# Designing a minibinder against SsrA-binding protein

The target is bacterial SsrA-binding protein.

Target sequence: MVDLNDKTVATNRRARHEYDILDTWEAGLVLQGSEVKSLRESKVQIAESYVRPEGPELWLIGLHINPYSKTGNLATGHEPDQPRKLLMHRKEINQIIDHIDRDGLTVIPLKLYFSKGRAKIEIALARGRKLHDKRQAIAKRESQRETERSMARNQRNRS

Starting binder: MSEEMKRIIEELKEVLGGGKPPADVLIVDDEVMIINAPNFDSDAFDEYEEIMDRLVEQIEREAAQ

Folding the sequences together gives this model.
Amino acid sequence: MVDLNDKTVATNRRARHEYDILDTWEAGLVLQGSEVKSLRESKVQIAESYVRPEGPELWLIGLHINPYSKTGNLATGHEPDQPRKLLMHRKEINQIIDHIDRDGLTVIPLKLYFSKGRAKIEIALARGRKLHDKRQAIAKRESQRETERSMARNQRNRS
Amino acid sequence: MSEEMKRIIEELKEVLGGGKPPADVLIVDDEVMIINAPNFDSDAFDEYEEIMDRLVEQIEREAAQ
């Protein structure tokens, strides 16, 4: 039997304390070359990130991938906190967007890993635990403001 | 890199679409990474997955030789 060589890069340990996990999906990531190199060294922070729809696609917001220190020239690497597009089935995307819009739930990453020769992320539909509901709402609004600043910055780069 | 692998990579780049910079596919330590595909339409994900599965299988076949 062929070994699948799954290798965990990062786990969101805080998620299981702060949320009830309702459902999960696996997605791929669109990356830059320098991000790939940093991920292979586990230079990533996943706990502050979340998934947000942008039009008909899902994006991972707030994932921090450290700059790769061995870049040997003046070419710029990646923006550590830039939004990253998720690669997954349209049917799954539509299901997730429906839950976000109708049920007021959030989508968070649980684990970033390599599987079958591909970088993958497990994302989860999650409900904040009762004791922290007000704190979760405040944190979500603050994260949304940060995302809007980040998206505005990316819009300027596209022009 | 073998000619068959190059053909599969070109198919994958075509499904991922163009852009500035254009989409690219890297293989690092037998792992496949998708680079610069912000315009990829998830309606094409089934075709993308089929081609990606062929690429991974080809990598495994060549690594076994």
């Amino acid at each position: 039997m062929v070994d699948l060589n799954d290798k965990t890069v990062a786990t969101n340990r805080r998620a299981r304390h702060e949320y009830d996990i309702l459902d999960t999906w696996e997605a791929g990531l669109v990356l830059q070359g320098s991000e790939v190199k940093s991920l292979r060294e586990s230079k990533v922070q996943i706990a502050e990130s979340y998934v947000r729809p942008e039009g008909p696609e899902l994006w991972l917001i707030g994932l921090h991938i450290n700059p790769y220190s061995k870049t040997g020239n003046l070419a710029t690497g990646h923006e550590p906190d830039q939004p990253r597009k998720l690669l997954m089935h349209r049917k799954e995307i539509n299901q997730i967007i429906d839950h976000i819009d109708r049920d007021g739930l959030t989508v968070i990453p649980l684990k970033l890993y390599f599987s079958k020769g591909r970088a993958k992320i497990e994302i989860a539909l999650a409900r904040g635990r009762k004791l922290h509901d007000k704190r979760q709402a405040i944190a979500k609004r603050e994260s949304q403001r940060e995302t809007e600043r980040s998206m505005a910055r990316n819009q300027r780069n596209r022009s | 890199m073998s000619e068959e692998m190059k053909r599969i990579i070109e198919e994958l780049k075509e499904v991922l679409g163009g852009g500035k910079p254009p989409a690219d596919v890297l293989i690092v330590d037998d792992e496949v990474m998708i680079i610069n595909a912000p315009n990829f339409d998830s309606d094409a994900f089934d075709e993308y997955e089929e081609i990606m599965d062929r690429l991974v299988e080809q990598i495994e076949r060549e690594a076994a030789q």

The structures here were computed, and each change in binding reflects how a prediction model rated that variant's interface, with nothing measured.

## The binder's second strand, following loop and second helix

The first mutant changed I to V at position 35 and scored about level with the parent, so the starting design stayed. In the binder's second strand, I35 had rested against target Q32. Valine, one carbon shorter, only grazed target V30, L31 and Q32, while binder Y48 picked up a contact with target L87. Both isoleucine and valine are branched residues that suit a strand, which may be why the swap mattered so little.

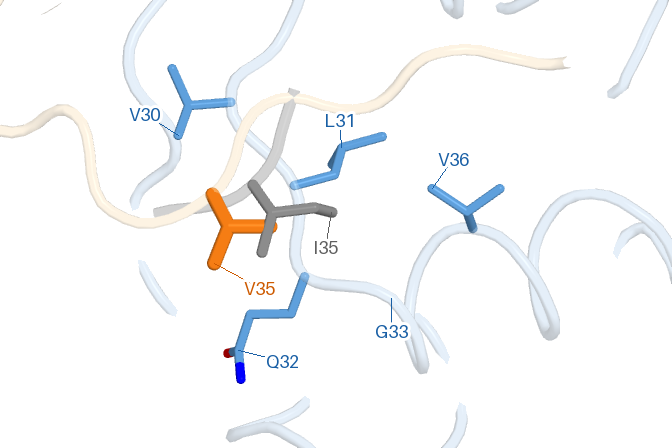
I to V at position 35 beside target V30, L31, Q32, G33 and V36, with the old side chain in gray, the new one in orange and the target in blue. In every panel, a dashed line is a polar contact in that particular model; the text counts only contacts that most of the models share.

Changing F to K at position 45 had a negative predicted effect. From the binder's second helix, F45 had lain against target L87, M88 and H89. The lysine mutant could not be placed on the target reliably, so its contacts are unknown. A flexible, charged chain is probably a poor substitute for a broad ring on this partly nonpolar surface.

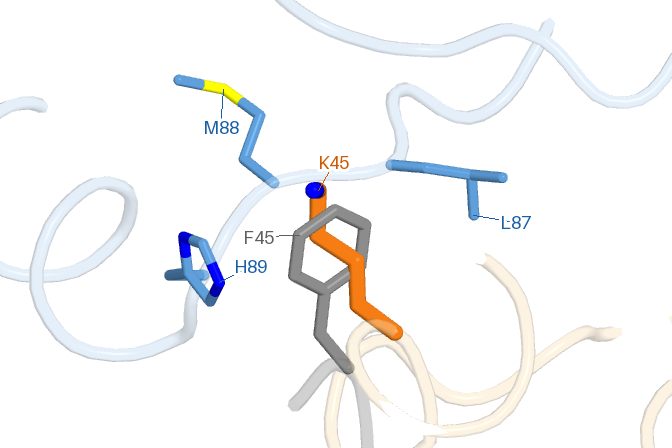
F to K at position 45, with target L87, M88 and H89.

With D to Y at position 43, the design scored far below the parent. This loop aspartate had formed a salt bridge with target R90, and the tyrosine version gave no dependable model of the complex. Tyrosine is bulky and neutral, so the likely cost was the loss of a compact negative partner for the arginine.

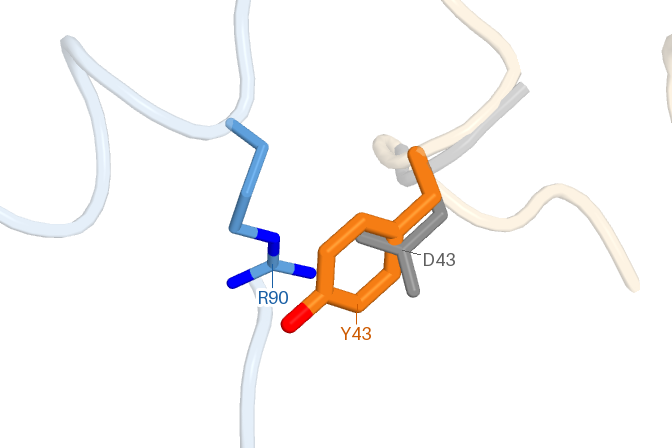
D to Y at position 43, with target R90.

The predicted effect of Y to R at position 48 was also strongly negative. Y48, in the second helix, had only brushed target L87, and the mutant's placement was uncertain. So light a contact does not explain the drop. The ring may support the binder's own fold, or a positive charge may be unwelcome near this basic target.

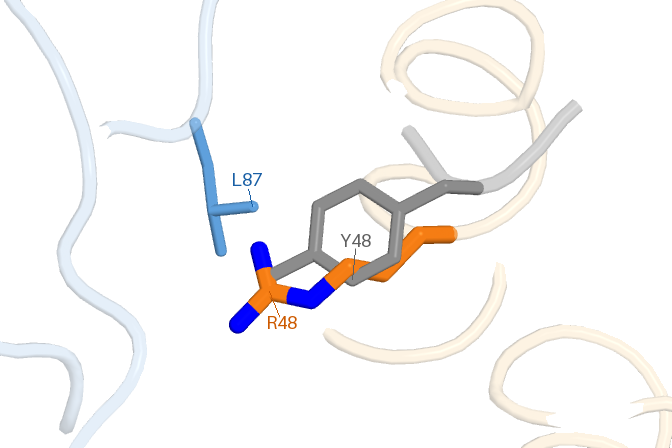
Y to R at position 48, with target L87.

Next came D to E at position 41, which scored below the parent. The loop residue D41 had paired with target R90 while sitting close to the like charge of target E57. Glutamate lost that salt bridge and made only faint contact with E57. Elsewhere, binder Y48 met target L87 and binder E49 paired with target K120, but the net result was still a loss. Since the charge was unchanged, side-chain length seems to matter here.

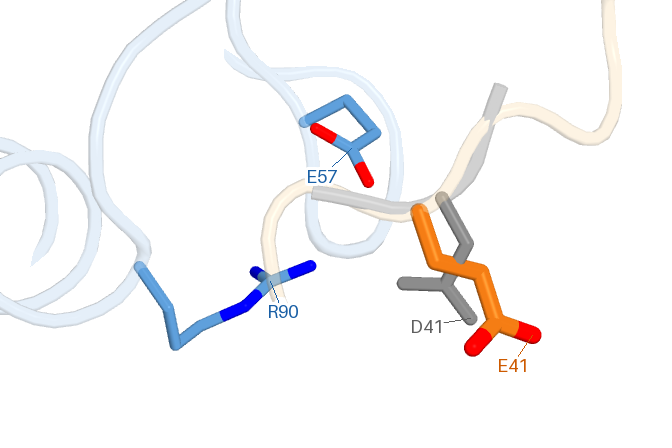
D to E at position 41, with target E57 and R90.

Replacing F with D at position 40 put the mutant far below the parent. F40, in the same loop, had hydrogen bonded through its backbone to target K85 and leaned on target L87. No trustworthy bound structure emerged for the mutant. Aspartate has the same backbone atoms, so the likelier problem was putting a small charged group where a ring had covered a leucine.

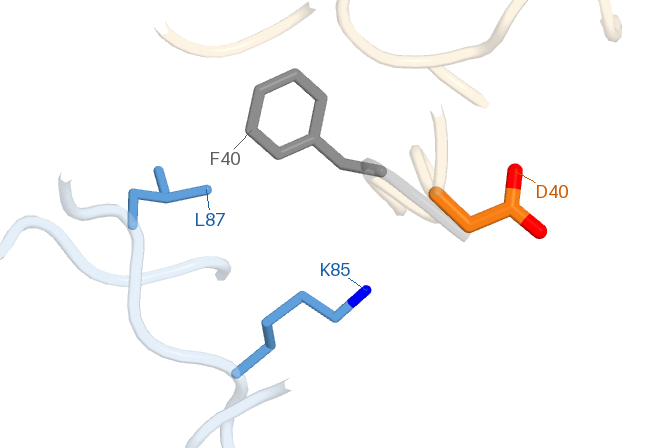
F to D at position 40, with the mutant laid onto the parent's pose beside target K85 and L87.

## Around target F114 to K120

The mutation E to S at position 49 had a negative predicted effect. E49, on the second helix, had been just within reach of target R118, and the serine mutant had no well-defined position on the target. That slight contact says little about the cause. Serine removes a negative charge near target R118 and K120, and it is also less inclined to form a helix.

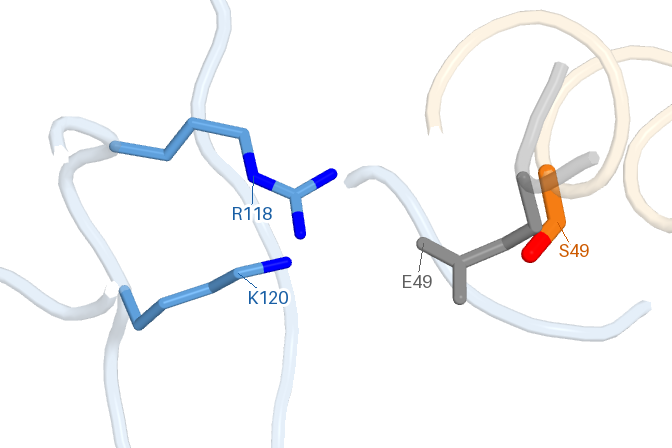
E to S at position 49, with target R118 and K120.

At the same site, E to D at position 49 likewise scored below the parent. Aspartate actually made a salt bridge with target R118, although binder E31 lost its contact with target F114. Charge alone therefore cannot account for both results at position 49. Serine and aspartate are both shorter than glutamate and poorer helix formers, so reach or helix stability may be the common factor. A new salt bridge did not guarantee a better design.

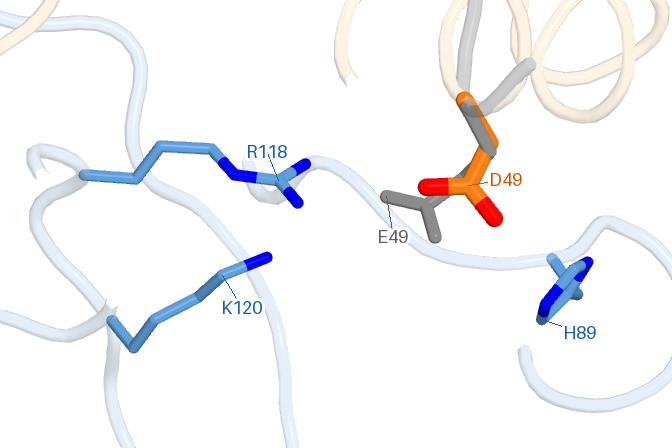
E to D at position 49, with target H89, R118 and K120.

The mutant with E to I at position 31 scored above the parent and took its place. In the second strand, E31 had formed a salt bridge with target R40 while lying against target F114 and G117. Isoleucine gave up the bridge, kept the contacts with F114 and G117, and reached target V36. Binder D29 added a backbone hydrogen bond to target R40 and binder Y48 met target L87, while binder A37 came off target V30.

These surroundings are largely nonpolar, so a hydrophobic, strand-favoring side chain plausibly fitted better than a carboxylate, which is costly to take out of water. Binder D29 was also still there to balance the charge of target R40.

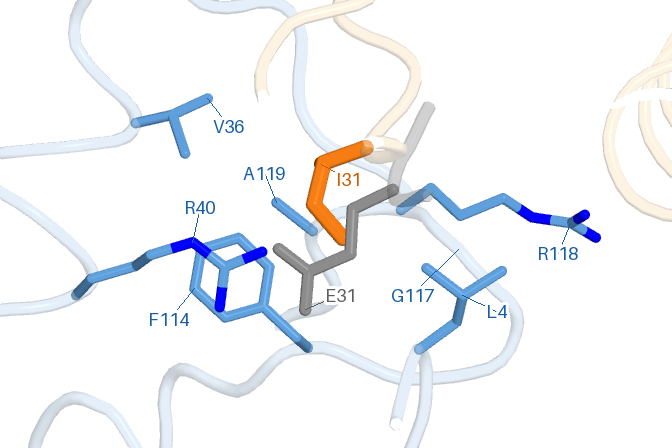
E to I at position 31, with target L4, V36, R40, F114, G117 and R118.

On this new parent, V to H at position 56 had a large negative predicted effect. V56, farther along the second helix, had touched target K116. Histidine kept that contact and added a hydrogen bond to the lysine's backbone, and binder E49 gained a salt bridge with target R118. These contacts do not explain the loss. One possibility is that the larger, polar ring fitted poorly where the helix meets the rest of the binder.

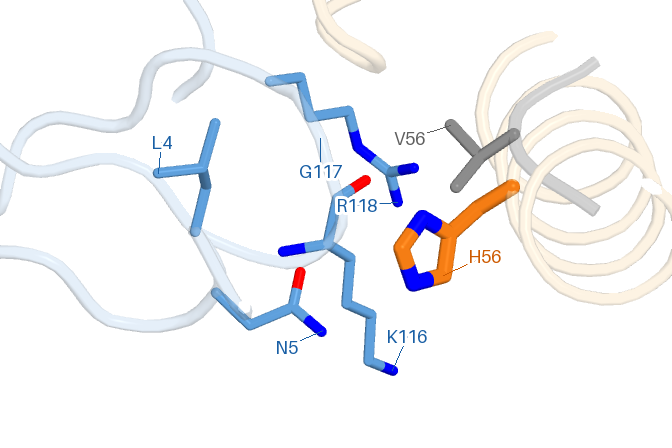
V to H at position 56, with target L4, N5, K116, G117 and R118.

## Facing target E57, W59 and K85 to R90

For P to E at position 38 the predicted effect was positive, and this mutant, still carrying I31, became the parent. The loop proline had made a backbone hydrogen bond to target K85. Glutamate preserved it and also lay against target W59. Binder A37 regained target V30, while binder Y48 lost target L87. The longer side chain probably offered the tryptophan some surface to rest on, and removing proline may have let the loop relax. No salt bridge with K85 appeared, so the gain cannot simply be put down to charge pairing.

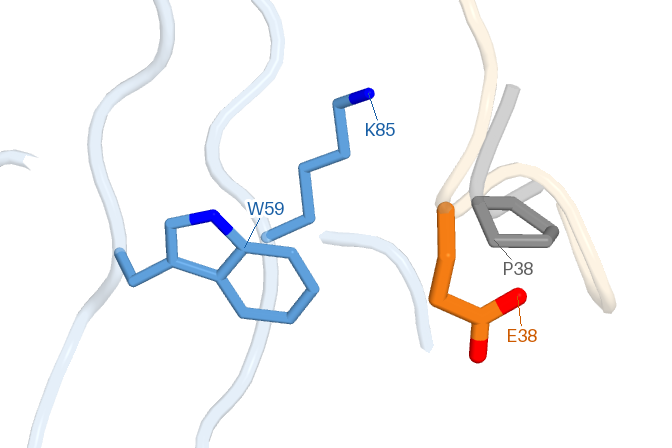
P to E at position 38, with target W59 and K85.

Swapping F for L at position 45 scored far below the parent. Leucine touched target L87, M88 and H89, just as phenylalanine had. Binder Y48 and V56 gained contacts with target L87 and K116, respectively, and binder D29 stopped resting on target R40. The contacts alone hardly account for so large a fall. Taken with the lysine mutant, the result suggests that this site needs the size and flat shape of a ring, beyond simple hydrophobicity.

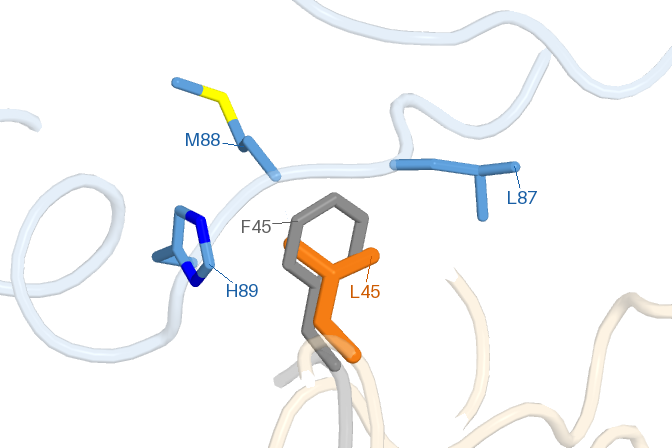
F to L at position 45, with target L87, M88 and H89.

The predicted effect of D to H at position 43 was strongly negative. Histidine lay against target R90 without the salt bridge that aspartate had made. Binder S42 gained a hydrogen bond and packing with that arginine, which evidently did not compensate. Both tyrosine and histidine replaced a small acid with a largely neutral ring, which supports the idea that the charge pair matters.

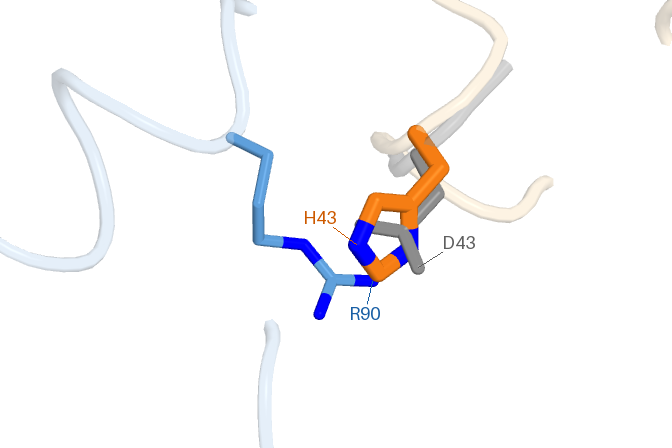
D to H at position 43, with target R90.

Going from S to G at position 42 left the design far below the parent. S42 had held target E57 with hydrogen bonds from both its backbone and its side chain, and the glycine mutant's bound structure was too uncertain to read. Glycine lacks the hydroxyl and makes a loop more flexible, so it may also have unsettled binder D41 and D43, the partners of target R90.

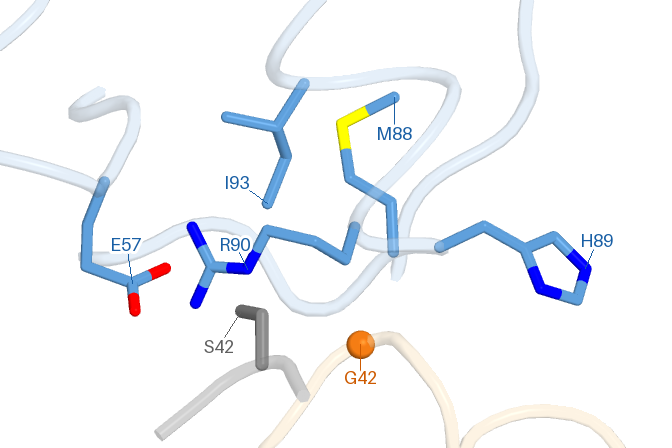
S to G at position 42, with target E57, M88, H89, R90 and I93.

## The strand running past target L31 and G117

Putting W in place of I at position 34 had a large negative predicted effect. I34 had joined the binder's second strand to target L31 by a backbone-to-backbone hydrogen bond, with its side chain on target L87. Tryptophan still touched L87, but the hydrogen bond was gone. Binder A37 and E38 also lost target V30 and W59, respectively, while binder D30 picked up target V2. The bulky ring probably wedged the strand and the following loop away from the target.

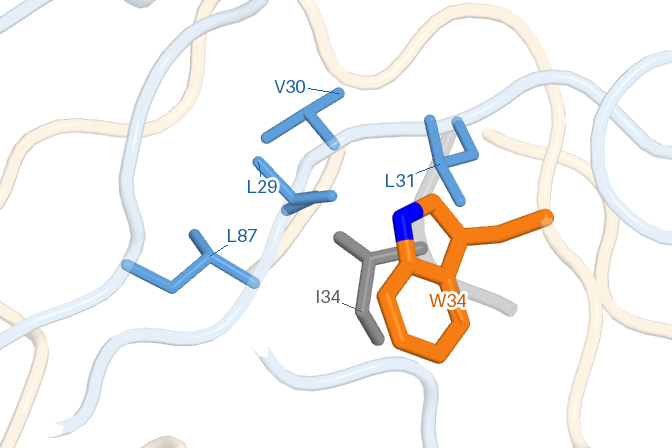
I to W at position 34, with target L29, V30, L31 and L87.

The neighboring mutation, M to F at position 33, scored far above the parent and was carried forward with I31 and E38. Methionine had touched target Q32, G33 and V36. Phenylalanine kept V36 and lay against target R40 and F114. Binder I35 now met target G33, and binder N36 formed a backbone-to-backbone hydrogen bond with target L31.

A rigid ring likely filled the nonpolar space between target V36 and F114 better than flexible methionine, and it may have seated the whole strand more snugly. Adjacent side chains in a strand point in opposite directions, which helps explain how position 33 could accept a ring when position 34 had not.

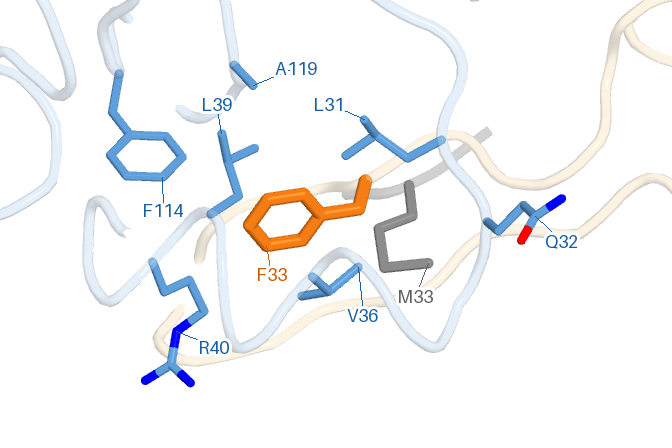
M to F at position 33, with target L31, Q32, V36, L39, R40 and F114.

With V to N at position 32, the predicted effect was strongly negative, and the parent was kept. V32 had made a backbone-to-backbone hydrogen bond with target G117. Asparagine instead hydrogen bonded to target R40, and the binder shifted on the target. Binder D29 lost its salt bridge with target R40, binder I31 left target F114 and binder F33 left target V36, though binder Y48 gained target L87. Asparagine is a poor strand former, so valine's role may have been to keep the backbone extended and its neighbors aligned.

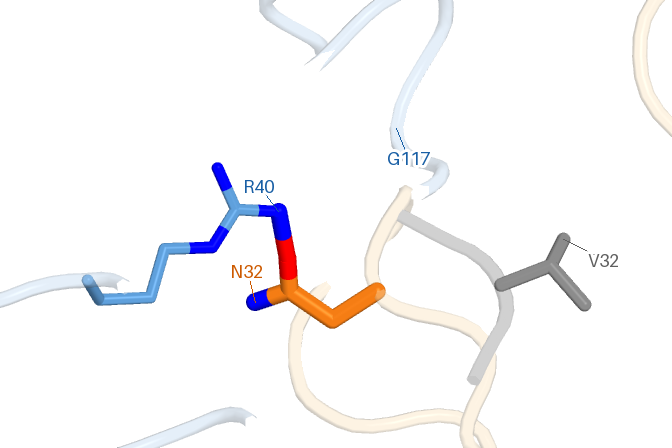
V to N at position 32, with the old binder laid onto the new pose beside target R40 and G117.

## What this target wants from a binder

The best design carried E to I at position 31, P to E at position 38 and M to F at position 33. It scored far above the starting design, and its interface was predicted with confidence.

Final binder: MSEEMKRIIEELKEVLGGGKPPADVLIVDDIVFIINAENFDSDAFDEYEEIMDRLVEQIEREAAQ

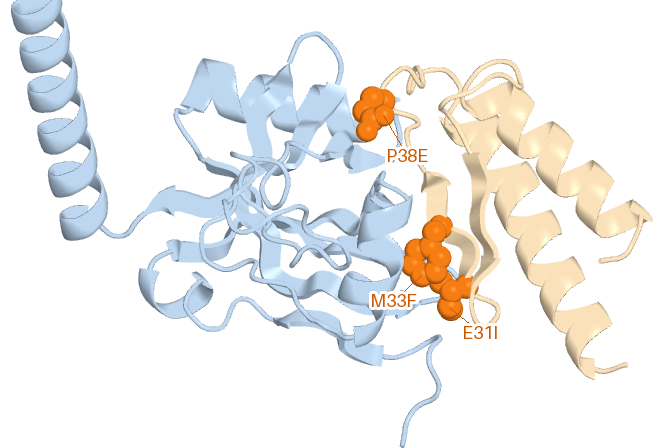
The whole final complex, with the target in pale blue, the binder in pale orange and the side chains that differ from the start as orange spheres.

The predictions favor a binder strand that hydrogen bonds to the target's backbone, with binder V32 meeting target G117 and binder I34 and N36 meeting target L31. Along it they favor a branched hydrophobic residue at position 31, against target L4 and F114, and an aromatic ring at 33, against target V36, R40 and F114. Valine at 32 and isoleucine at 34 were preferred to the substitutes tried, whereas 35 accepted either isoleucine or valine.

Beyond the strand, the models favor phenylalanines at binder positions 40 and 45 over target L87, glutamate at 38 beside target W59, serine at 42 for target E57, and short acids at 41 and 43 for target R90. Binder Y48, E49 and V56 also looked worth keeping, for less clear reasons. The salt bridges from binder D29 to target R40 and from binder D53 to target R118 were present in the final model, but neither aspartate was mutated.

The changes to avoid, on these predictions, are charges in place of the aromatic residues, leucine at 45, tryptophan at 34, asparagine at 32, glycine at 42 and rings at 43. An extra hydrogen bond or salt bridge was a poor guide by itself, since several mutants gained one and still scored below their parent.